# Reshaping a nanobody against an Alteromonas NADAR protein

A tryptophan set in a helix is the landmark of this site on a NADAR family protein from Alteromonas. Other helical residues add hydrophobic surface, while neighbouring loops offer polar side chains and exposed backbone.

The target sequence is: MGEGIEEIRFYRANEKPYGAFSNLSRWPVIFEGIEYPTAEHAYQAGKARKPAVRDWILSAPSPSLVAMAAHGLYYWDIVPGWSKNKFTRMKHILIAKYTQHPELRALLDSTGDARLVESATVDNEVNRTWGEVNGKGKNMLGVLLMEVREELRQDAQSEKKRA

The binder, a nanobody (VHH), starts as: QVQLVESGGGLVQPGGSLRLSCAASGFTFSNYDMYWVRQAPGKGPEWLSHMRKDGTPVKYTDSVKGRFTISRDNAKNTLYLQMNSLKPDDTAVYYCVADNPDIPYDNYWGQGTQVTVSS

Predicted structure:
């Protein structure tokens, strides 16, 4: 670790190699006993209070449309406490994603100590929360990815010490 | 300014036909996949049909197969839904949706047009 801070920006799921960090990338994830086509499906599945609303959201034809459908829910259809708990849910899903796919775990580890940034193009509150638009935003997906990167490294070190 | 404006709805008798249009502006229509969605009173929305940006239809939901036909005219920036053999259960607000398959979260939802199928 001694290299200077490097920044890795990603956004489109089909970009190589870092498009895989997008929640829309087609890396299936088993979460809470259910297999989802993408991390985005797993994340948005937790937002709907009623199973029928959840099933409708997940019936959307693409991961981006799953997000749009979930974004349009009225507050009475949203699980209580969602705004408080959504970041923890995302972190747990990312742990599952990067644990379940060894090549993704290796890719995440290969980023060293680089700052990871979801570099969104459309300026809105959701994109400023989860990523950056023109260098501005909370970049919570990037923050959570960097937290997961470190946690998986600590797990690997603990496994080696036991061996 | 992006707009998706549906039109062509109205009151029609069972067995009748309607043709819905969705006029798009403010974005490069030919870069977007297009969809029709409907929401009936007291029910959740239903994804009806998908038209790829290259003009190839991909799917119809079972409830409309054989009766509804999606099409697009990229020169006119317009999506269409031909609805034949209409039934009272087809009563709903119909929306068009645009989704860029190459750019995440680049999607738009129209304002809707009412279709009422009643004697």
């Amino acid at each position: 670790m001694g290299e200077g801070i490097e920044e890795i920006r990603f956004y489109r799921a089909n970009e190589k190699p870092y498009g895989a960090f997008s929640n829309l990338s087609r890396w299936p994830v088993i979460f809470e006993g259910i297999e989802y086509p993408t991390a985005e499906h797993a994340y948005q599945a937790g937002k709907a209070r009623k199973p029928a609303v959840r099933d409708w959201i997940l019936s959307a034809p693409s991961p981006s449309l799953v997000a749009m459908a979930a974004h349009g829910l009225y507050y009475w259809d949203i699980v209580p406490g969602w705004s408080k708990n959504k970041f923890t849910r995302m972190k747990h899903i990312l742990i599952a994603k990067y644990t379940q796919h060894p090549e993704l775990r290796a890719l995440l580890d290969s980023t060293g100590d680089a700052r990871l940034v979801e570099s969104a193009t459309v300026d809105n509150e959701v994109n400023r929360t989860w990523g950056e638009v023109n260098g501005k935003g909370k970049n919570m997906l990037g923050v959570l990815l960097m937290e997961v990167r470190e946690e998986l490294r600590q797990d690997a070190q603990s496994e080696k010490k036991r061996a | 300014q992006v707009q998706l404006v549906e039109s062509g709805g109205g009151l029609v008798q069972p067995g009748g036909s309607l043709r819905l249009s969705c006029a798009a502006s403010g974005f490069t229509f030919s870069n977007y996949d297009m969809y029709w969605v409907r929401q009936a009173p007291g029910k959740g929305p239903e994804w009806l049909s998908h038209m790829r940006k290259d003009g190839t239809p991909v799917k119809y939901t079972d409830s409309v197969k054989g009766r509804f036909t999606i099409s697009r005219d990229n020169a006119k920036n317009t999506l269409y839904l031909q609805m034949n053999s209409l039934k009272p259960d087809d009563t709903a607000v119909y929306y068009c949706v645009a989704d860029n398959p190459d750019i995440p979260y680049d999607n738009y939802w129209g304002q809707g047009t009412q279709v009422t199928v009643s004697s």

Numbering runs sequentially along each chain and follows no antibody scheme. All structures and changes in binding described here are computed from predicted interfaces, and none is measured.

At the start, the binder's framework residues P45 and W109 lean on that tryptophan, target W56, and framework W47 covers target A60, P61 and L65. CDR3 reaches across to target Y11, R12 and L24. Each design makes one or more swaps in the incumbent, the best design so far.

## Design 1: D102E

Binder D102, in CDR3, only grazes target R12 and N14. Glutamate keeps its charge and adds a methylene group.

The modelled interaction gets weaker, and the starting design remains the incumbent. The variant cannot be placed reliably on the target, so its contacts offer no explanation, but negative charge alone appears insufficient here.

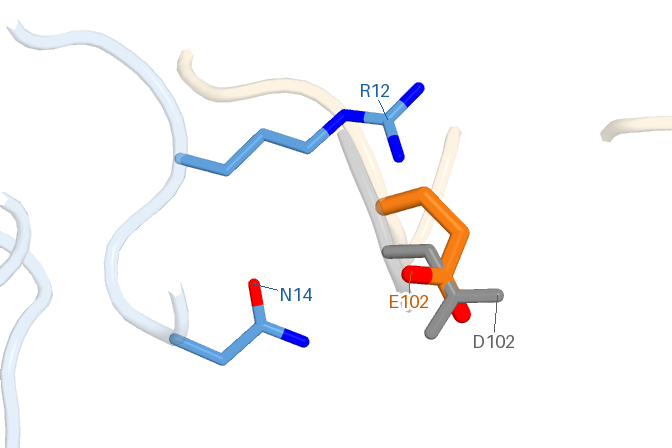
D102E beside target R12 and N14, with the old side chain in gray, the new one in orange and target residues in blue. The close-ups each come from a single predicted structure, whose polar contacts are dashed; the text follows the consensus of the predictions, so the two can differ.

## Design 2: P104G

In CDR3, binder P104 rests against target Y11, R12 and L24 and makes a backbone hydrogen bond with Y11. Glycine removes its rigid ring.

This swap strengthens the modelled interaction and is carried forward. G104 merely brushes target Y11, L24 and S64, while binder D99 gains a hydrogen bond to S64. Since direct contact at position 104 shrinks, the benefit may come from letting the loop settle differently.

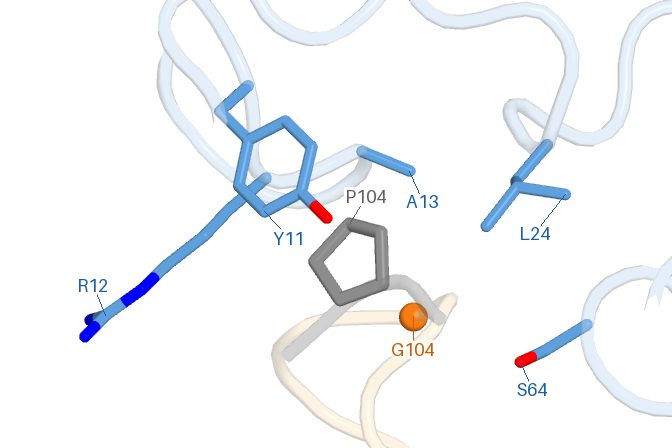
P104G with target Y11, R12, A13, L24 and S64.

## Design 3: Y35W/Y108S

Binder Y35, in CDR1, lies against target P61 and L65, whereas Y108, in CDR3, hardly reaches target M68. One aromatic side chain grows and the other is removed.

Together the swaps make the modelled interaction stronger, and both are kept. W35 contacts target P61, binder V97 reaches L65, and binder D102 settles against R12 with a backbone hydrogen bond. Binder D99 loses its bond to target S64, I103 leaves R12, and Y105 no longer lies against Y11. The broader indole may suit the target's proline, but neither swap can be credited alone.

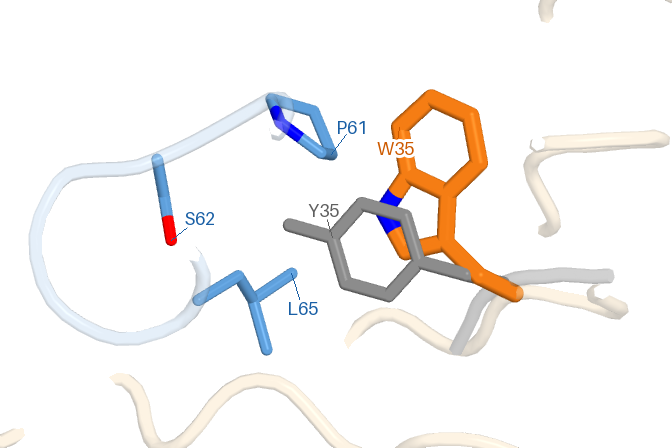
Y35W with target P61, S62 and L65.

## Design 4: D99E

Binder D99, in CDR3, hydrogen-bonds to target S62 and touches L65. Glutamate carries the same carboxylate on a longer arm.

The modelled interaction becomes much stronger, making this the new incumbent. E99 keeps the same partners. Binder Y105 regains its contact with target Y11, while P45 loses its hydrogen bond to W56, W109 leaves W56, and V97 leaves L65. These changes do not explain so large a gain, though the extra reach may let CDR3 hold S62 with less strain.

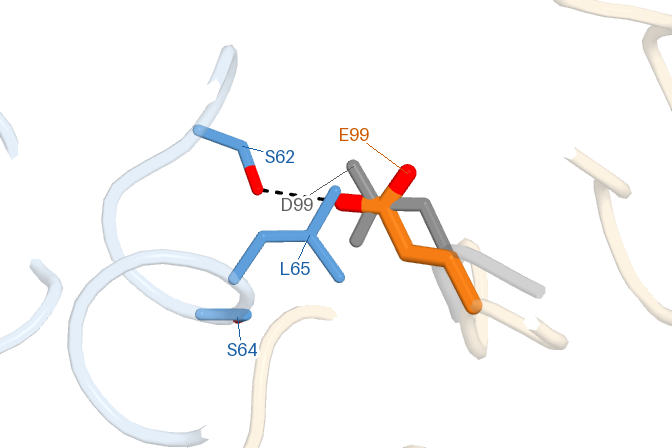
D99E with target S62, S64 and L65.

## Design 5: D102T

Binder D102 now lies against target R12, makes a backbone hydrogen bond with it, and also hydrogen-bonds to N14. Threonine is polar but neutral and branched.

The result is a weaker modelled interaction, so aspartate stays. T102 still touches and hydrogen-bonds to R12, but the N14 bond disappears, as does the backbone bond from binder G104 to target S64. New bonds from binder D106 to target T121 and from N107 to S64 apparently do not compensate.

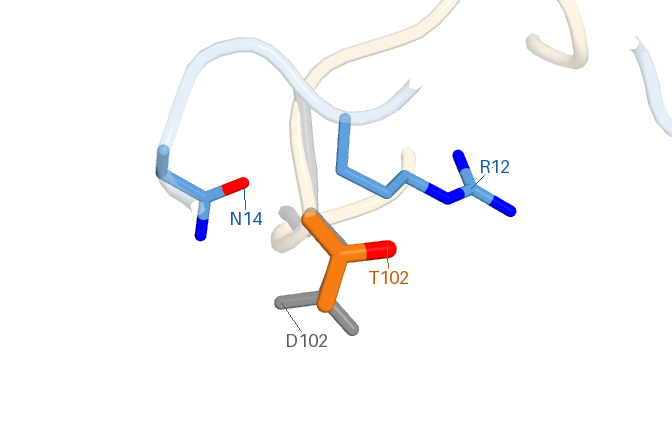
D102T with target R12 and N14.

## Design 6: D102Y

The same binder aspartate, held by target R12 and N14, gives way to a large aromatic residue.

The modelled interaction weakens sharply, and the swap is dropped. Y102 contacts R12 and N14 and pairs its backbone with that of target A13. Binder I103, meanwhile, loses its hydrogen bonds to A13 and N14 and meets target Y11 and R12. Tyrosine seems to take its neighbour's place, shifting how the two loops align.

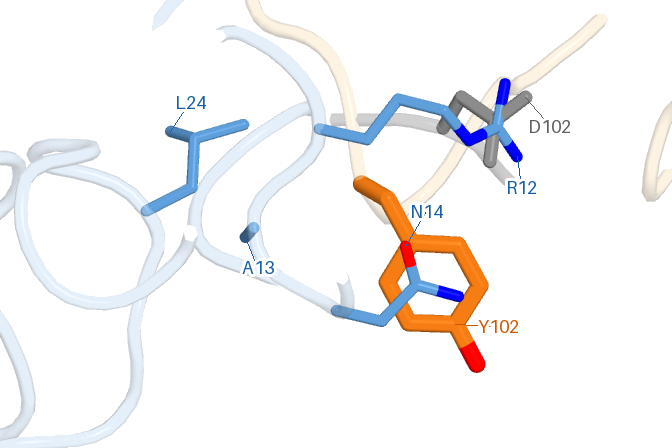
D102Y with target R12, A13, N14 and L24, the old binder laid onto the new pose.

## Design 7: D102S/G104L

Serine shortens binder D102, the partner of target R12 and N14. Leucine adds bulk at binder G104, whose backbone bonds to target S64 in the incumbent.

A much weaker modelled interaction follows, and neither swap is kept. No dependable pose emerges. Leucine may crowd the turn and serine may lose the aspartate's contacts, but the effects cannot be separated.

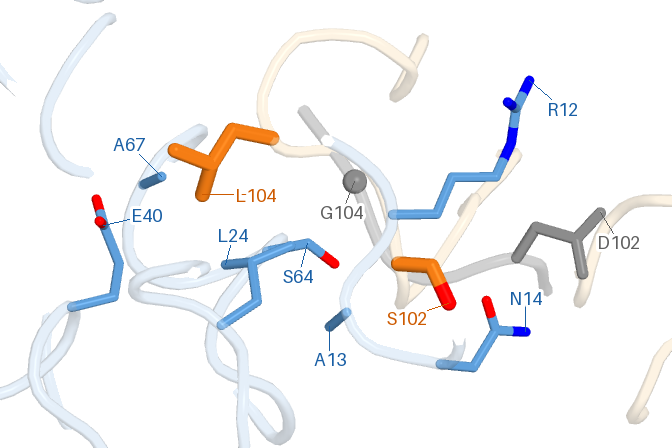
D102S/G104L with target R12, A13, N14, L24, E40, S64 and A67.

## Design 8: D106R/N107P

In CDR3, binder D106 forms a salt bridge with target R12, and N107 skims target S64, L65 and M68. The swaps reverse a charge and constrain the backbone.

The incumbent holds, because the modelled interaction gets far weaker. The binder's placement is uncertain. Repulsion between R106 and target R12 is a plausible cause, as is distortion of the loop by proline.

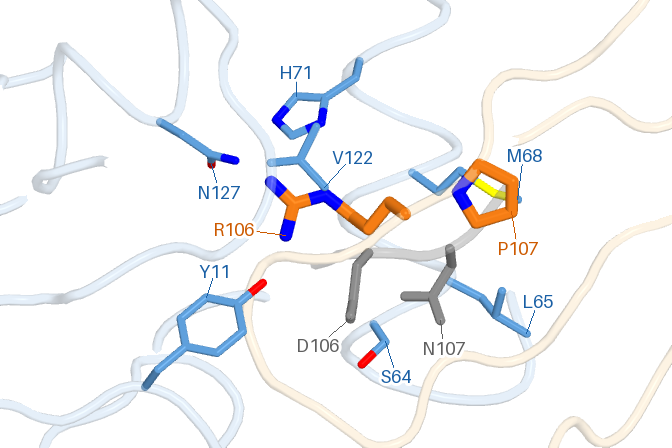
D106R/N107P laid onto the incumbent's pose, with target residues including Y11, S64, L65 and M68.

## Design 9: V97E/E99N

Binder V97, in CDR3, sits against target M68, while E99 bonds to target S62 and touches L65. The pair effectively moves a negative charge from position 99 to 97.

This greatly weakens the modelled interaction and is set aside. The pose shifts: E97 still meets M68, N99 bonds to target S64 instead, and binder D102 and I103 lose their backbone bonds to target R12 and A13. A carboxylate beside hydrophobic methionine is probably costly, and losing the S62 bond may add to the cost.

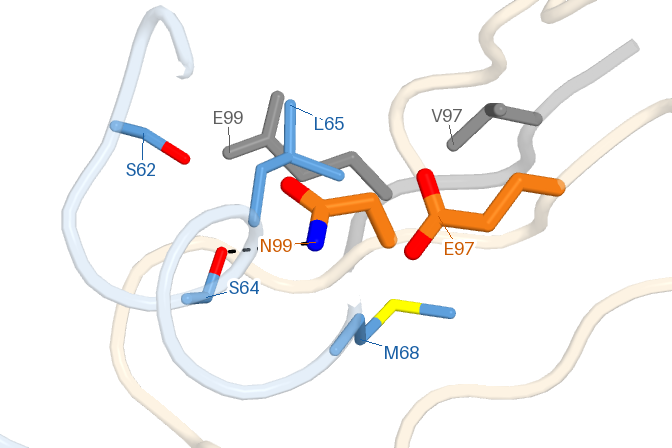
V97E/E99N with target S62, S64, L65 and M68.

## Design 10: E99R/D106E

Arginine replaces binder E99 at target S62 and L65, and glutamate lengthens binder D106, the salt-bridge partner of target R12.

The modelled interaction is far weaker, leaving the incumbent unchanged. There is no trustworthy pose to inspect. Charge reversal is the more drastic chemical change, but this pair alone cannot assign the loss.

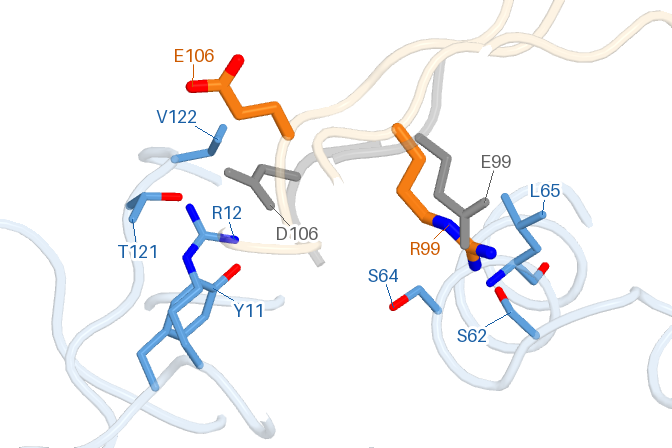
E99R/D106E laid onto the incumbent's pose, with target residues including R12, S62, L65 and T121.

## Design 11: Y105R

Binder Y105, in CDR3, nestles among target Y11, L24, E40 and A67, with a hydrogen bond to E40 and a backbone bond to Y11. Arginine offers a positive charge near that glutamate.

The modelled interaction weakens greatly, so tyrosine remains. The variant finds no convincing placement, suggesting that a possible salt bridge cannot replace a ring fitted to partly hydrophobic surroundings.

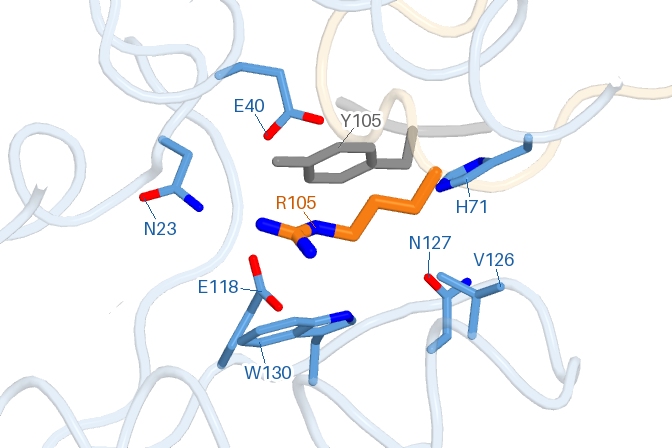
Y105R with target residues including N23, E40, H71 and E118.

## Design 12: I103L

Binder I103, in CDR3, touches target A13, N14 and L24 and makes backbone hydrogen bonds with A13 and N14. Leucine moves the side chain's branch point.

The modelled interaction is essentially unchanged, and the incumbent stays. L103 retains the contact and backbone pairing with A13. Binder D102 and G104 lose their backbone bonds to the target, while E99 gains a hydrogen bond to S64. The A13 pairing may matter more than the exact side-chain shape.

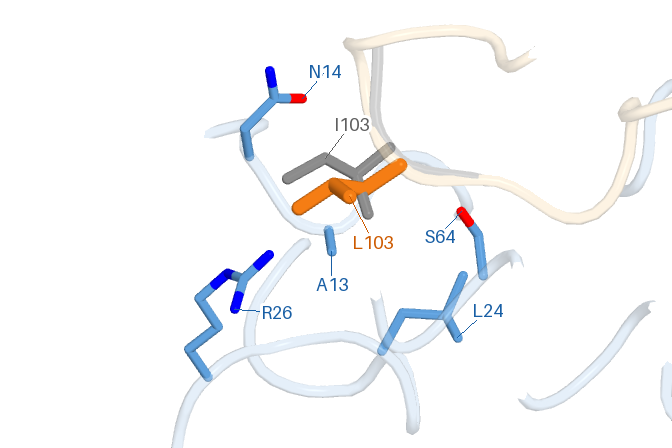
I103L with target A13, N14, L24, R26 and S64.

## Design 13: E99R

Binder E99, which engages target S62 and L65, becomes arginine, this time with D106 intact.

On its own, the swap makes the modelled interaction much weaker and is discarded. Again no reliable pose is found. Arginine's charge or length probably suits this spot poorly, which could account for design 10 while leaving the effect of D106E unknown.

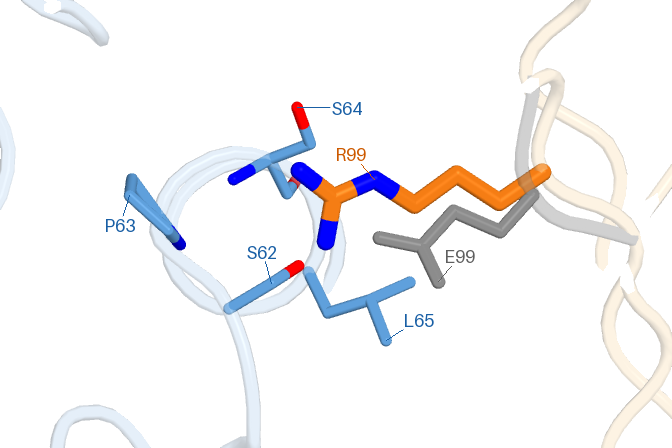
E99R laid onto the incumbent's pose, with target S62, P63, S64 and L65.

## Design 14: Y105W

Tryptophan enlarges the ring of binder Y105, which sits among target Y11, L24 and A67 and bonds to E40.

The modelled interaction comes out far weaker, and Y105 is retained. W105 touches target Y11 and T121 but leaves L24, E40 and A67, while binder D102 and I103 lose their backbone bonds to target R12 and A13. Taken with the arginine result, this suggests a need for tyrosine's particular size and hydroxyl group.

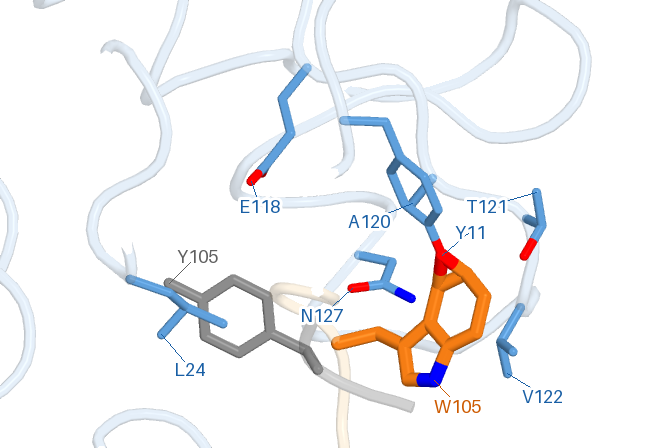
Y105W with target residues including Y11, L24, E118 and T121.

## Design 15: D102V

Valine puts a small hydrophobic branch in place of binder D102, beside target R12 and N14.

The swap leaves the modelled interaction much weaker and is not adopted. V102 preserves the contact and backbone bond with R12, but not the bond to N14. Binder I103 also loses its packing against N14, and G104 its bond to target S64. The milder loss with similarly shaped threonine suggests that polarity helps here.

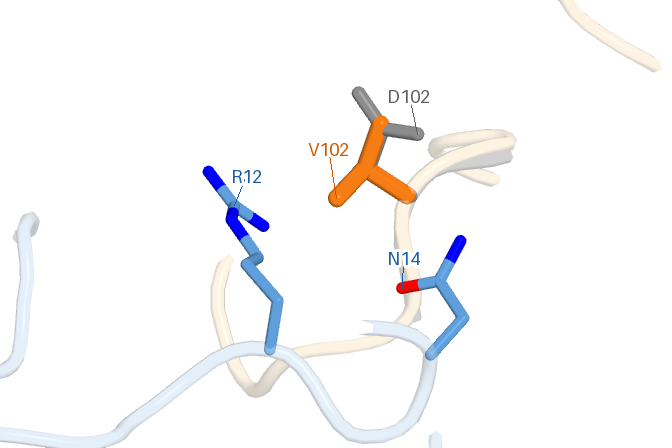
D102V with target R12 and N14.

## The final design: Y35W/D99E/P104G/Y108S

Design 4 is the best overall. Its modelled interaction is much stronger than that of the starting nanobody, and its interface is predicted with confidence.

Its sequence is: QVQLVESGGGLVQPGGSLRLSCAASGFTFSNYDMWWVRQAPGKGPEWLSHMRKDGTPVKYTDSVKGRFTISRDNAKNTLYLQMNSLKPDDTAVYYCVAENPDIGYDNSWGQGTQVTVSS

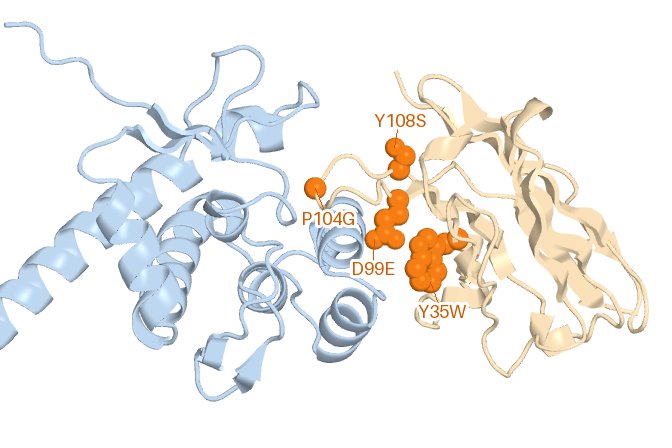
The final complex, with the target in pale blue, the binder in pale orange and the side chains changed by Y35W/D99E/P104G/Y108S as orange spheres.

## What the target wants

The predictions favor hydrophobic cover over the target's helical face: binder W35 and W47 at P61 and L65, V97 at M68, and P45 at W56. The support for W35 comes only in combination with S108.

In CDR3, they favor glutamate at 99 to reach target S62, aspartate at 102 for R12 and N14, and isoleucine or leucine at 103 against A13. They also favor glycine at 104 and tyrosine at 105 among target Y11, L24, E40 and A67. Binder D106 supplies a salt bridge to target R12, though its contribution is never isolated.

They disfavor arginine at 99, arginine or tryptophan at 105, and every replacement tried at 102. Glutamate at 97, leucine at 104, arginine at 106 and proline at 107 also warrant caution, although each appears only in a paired swap.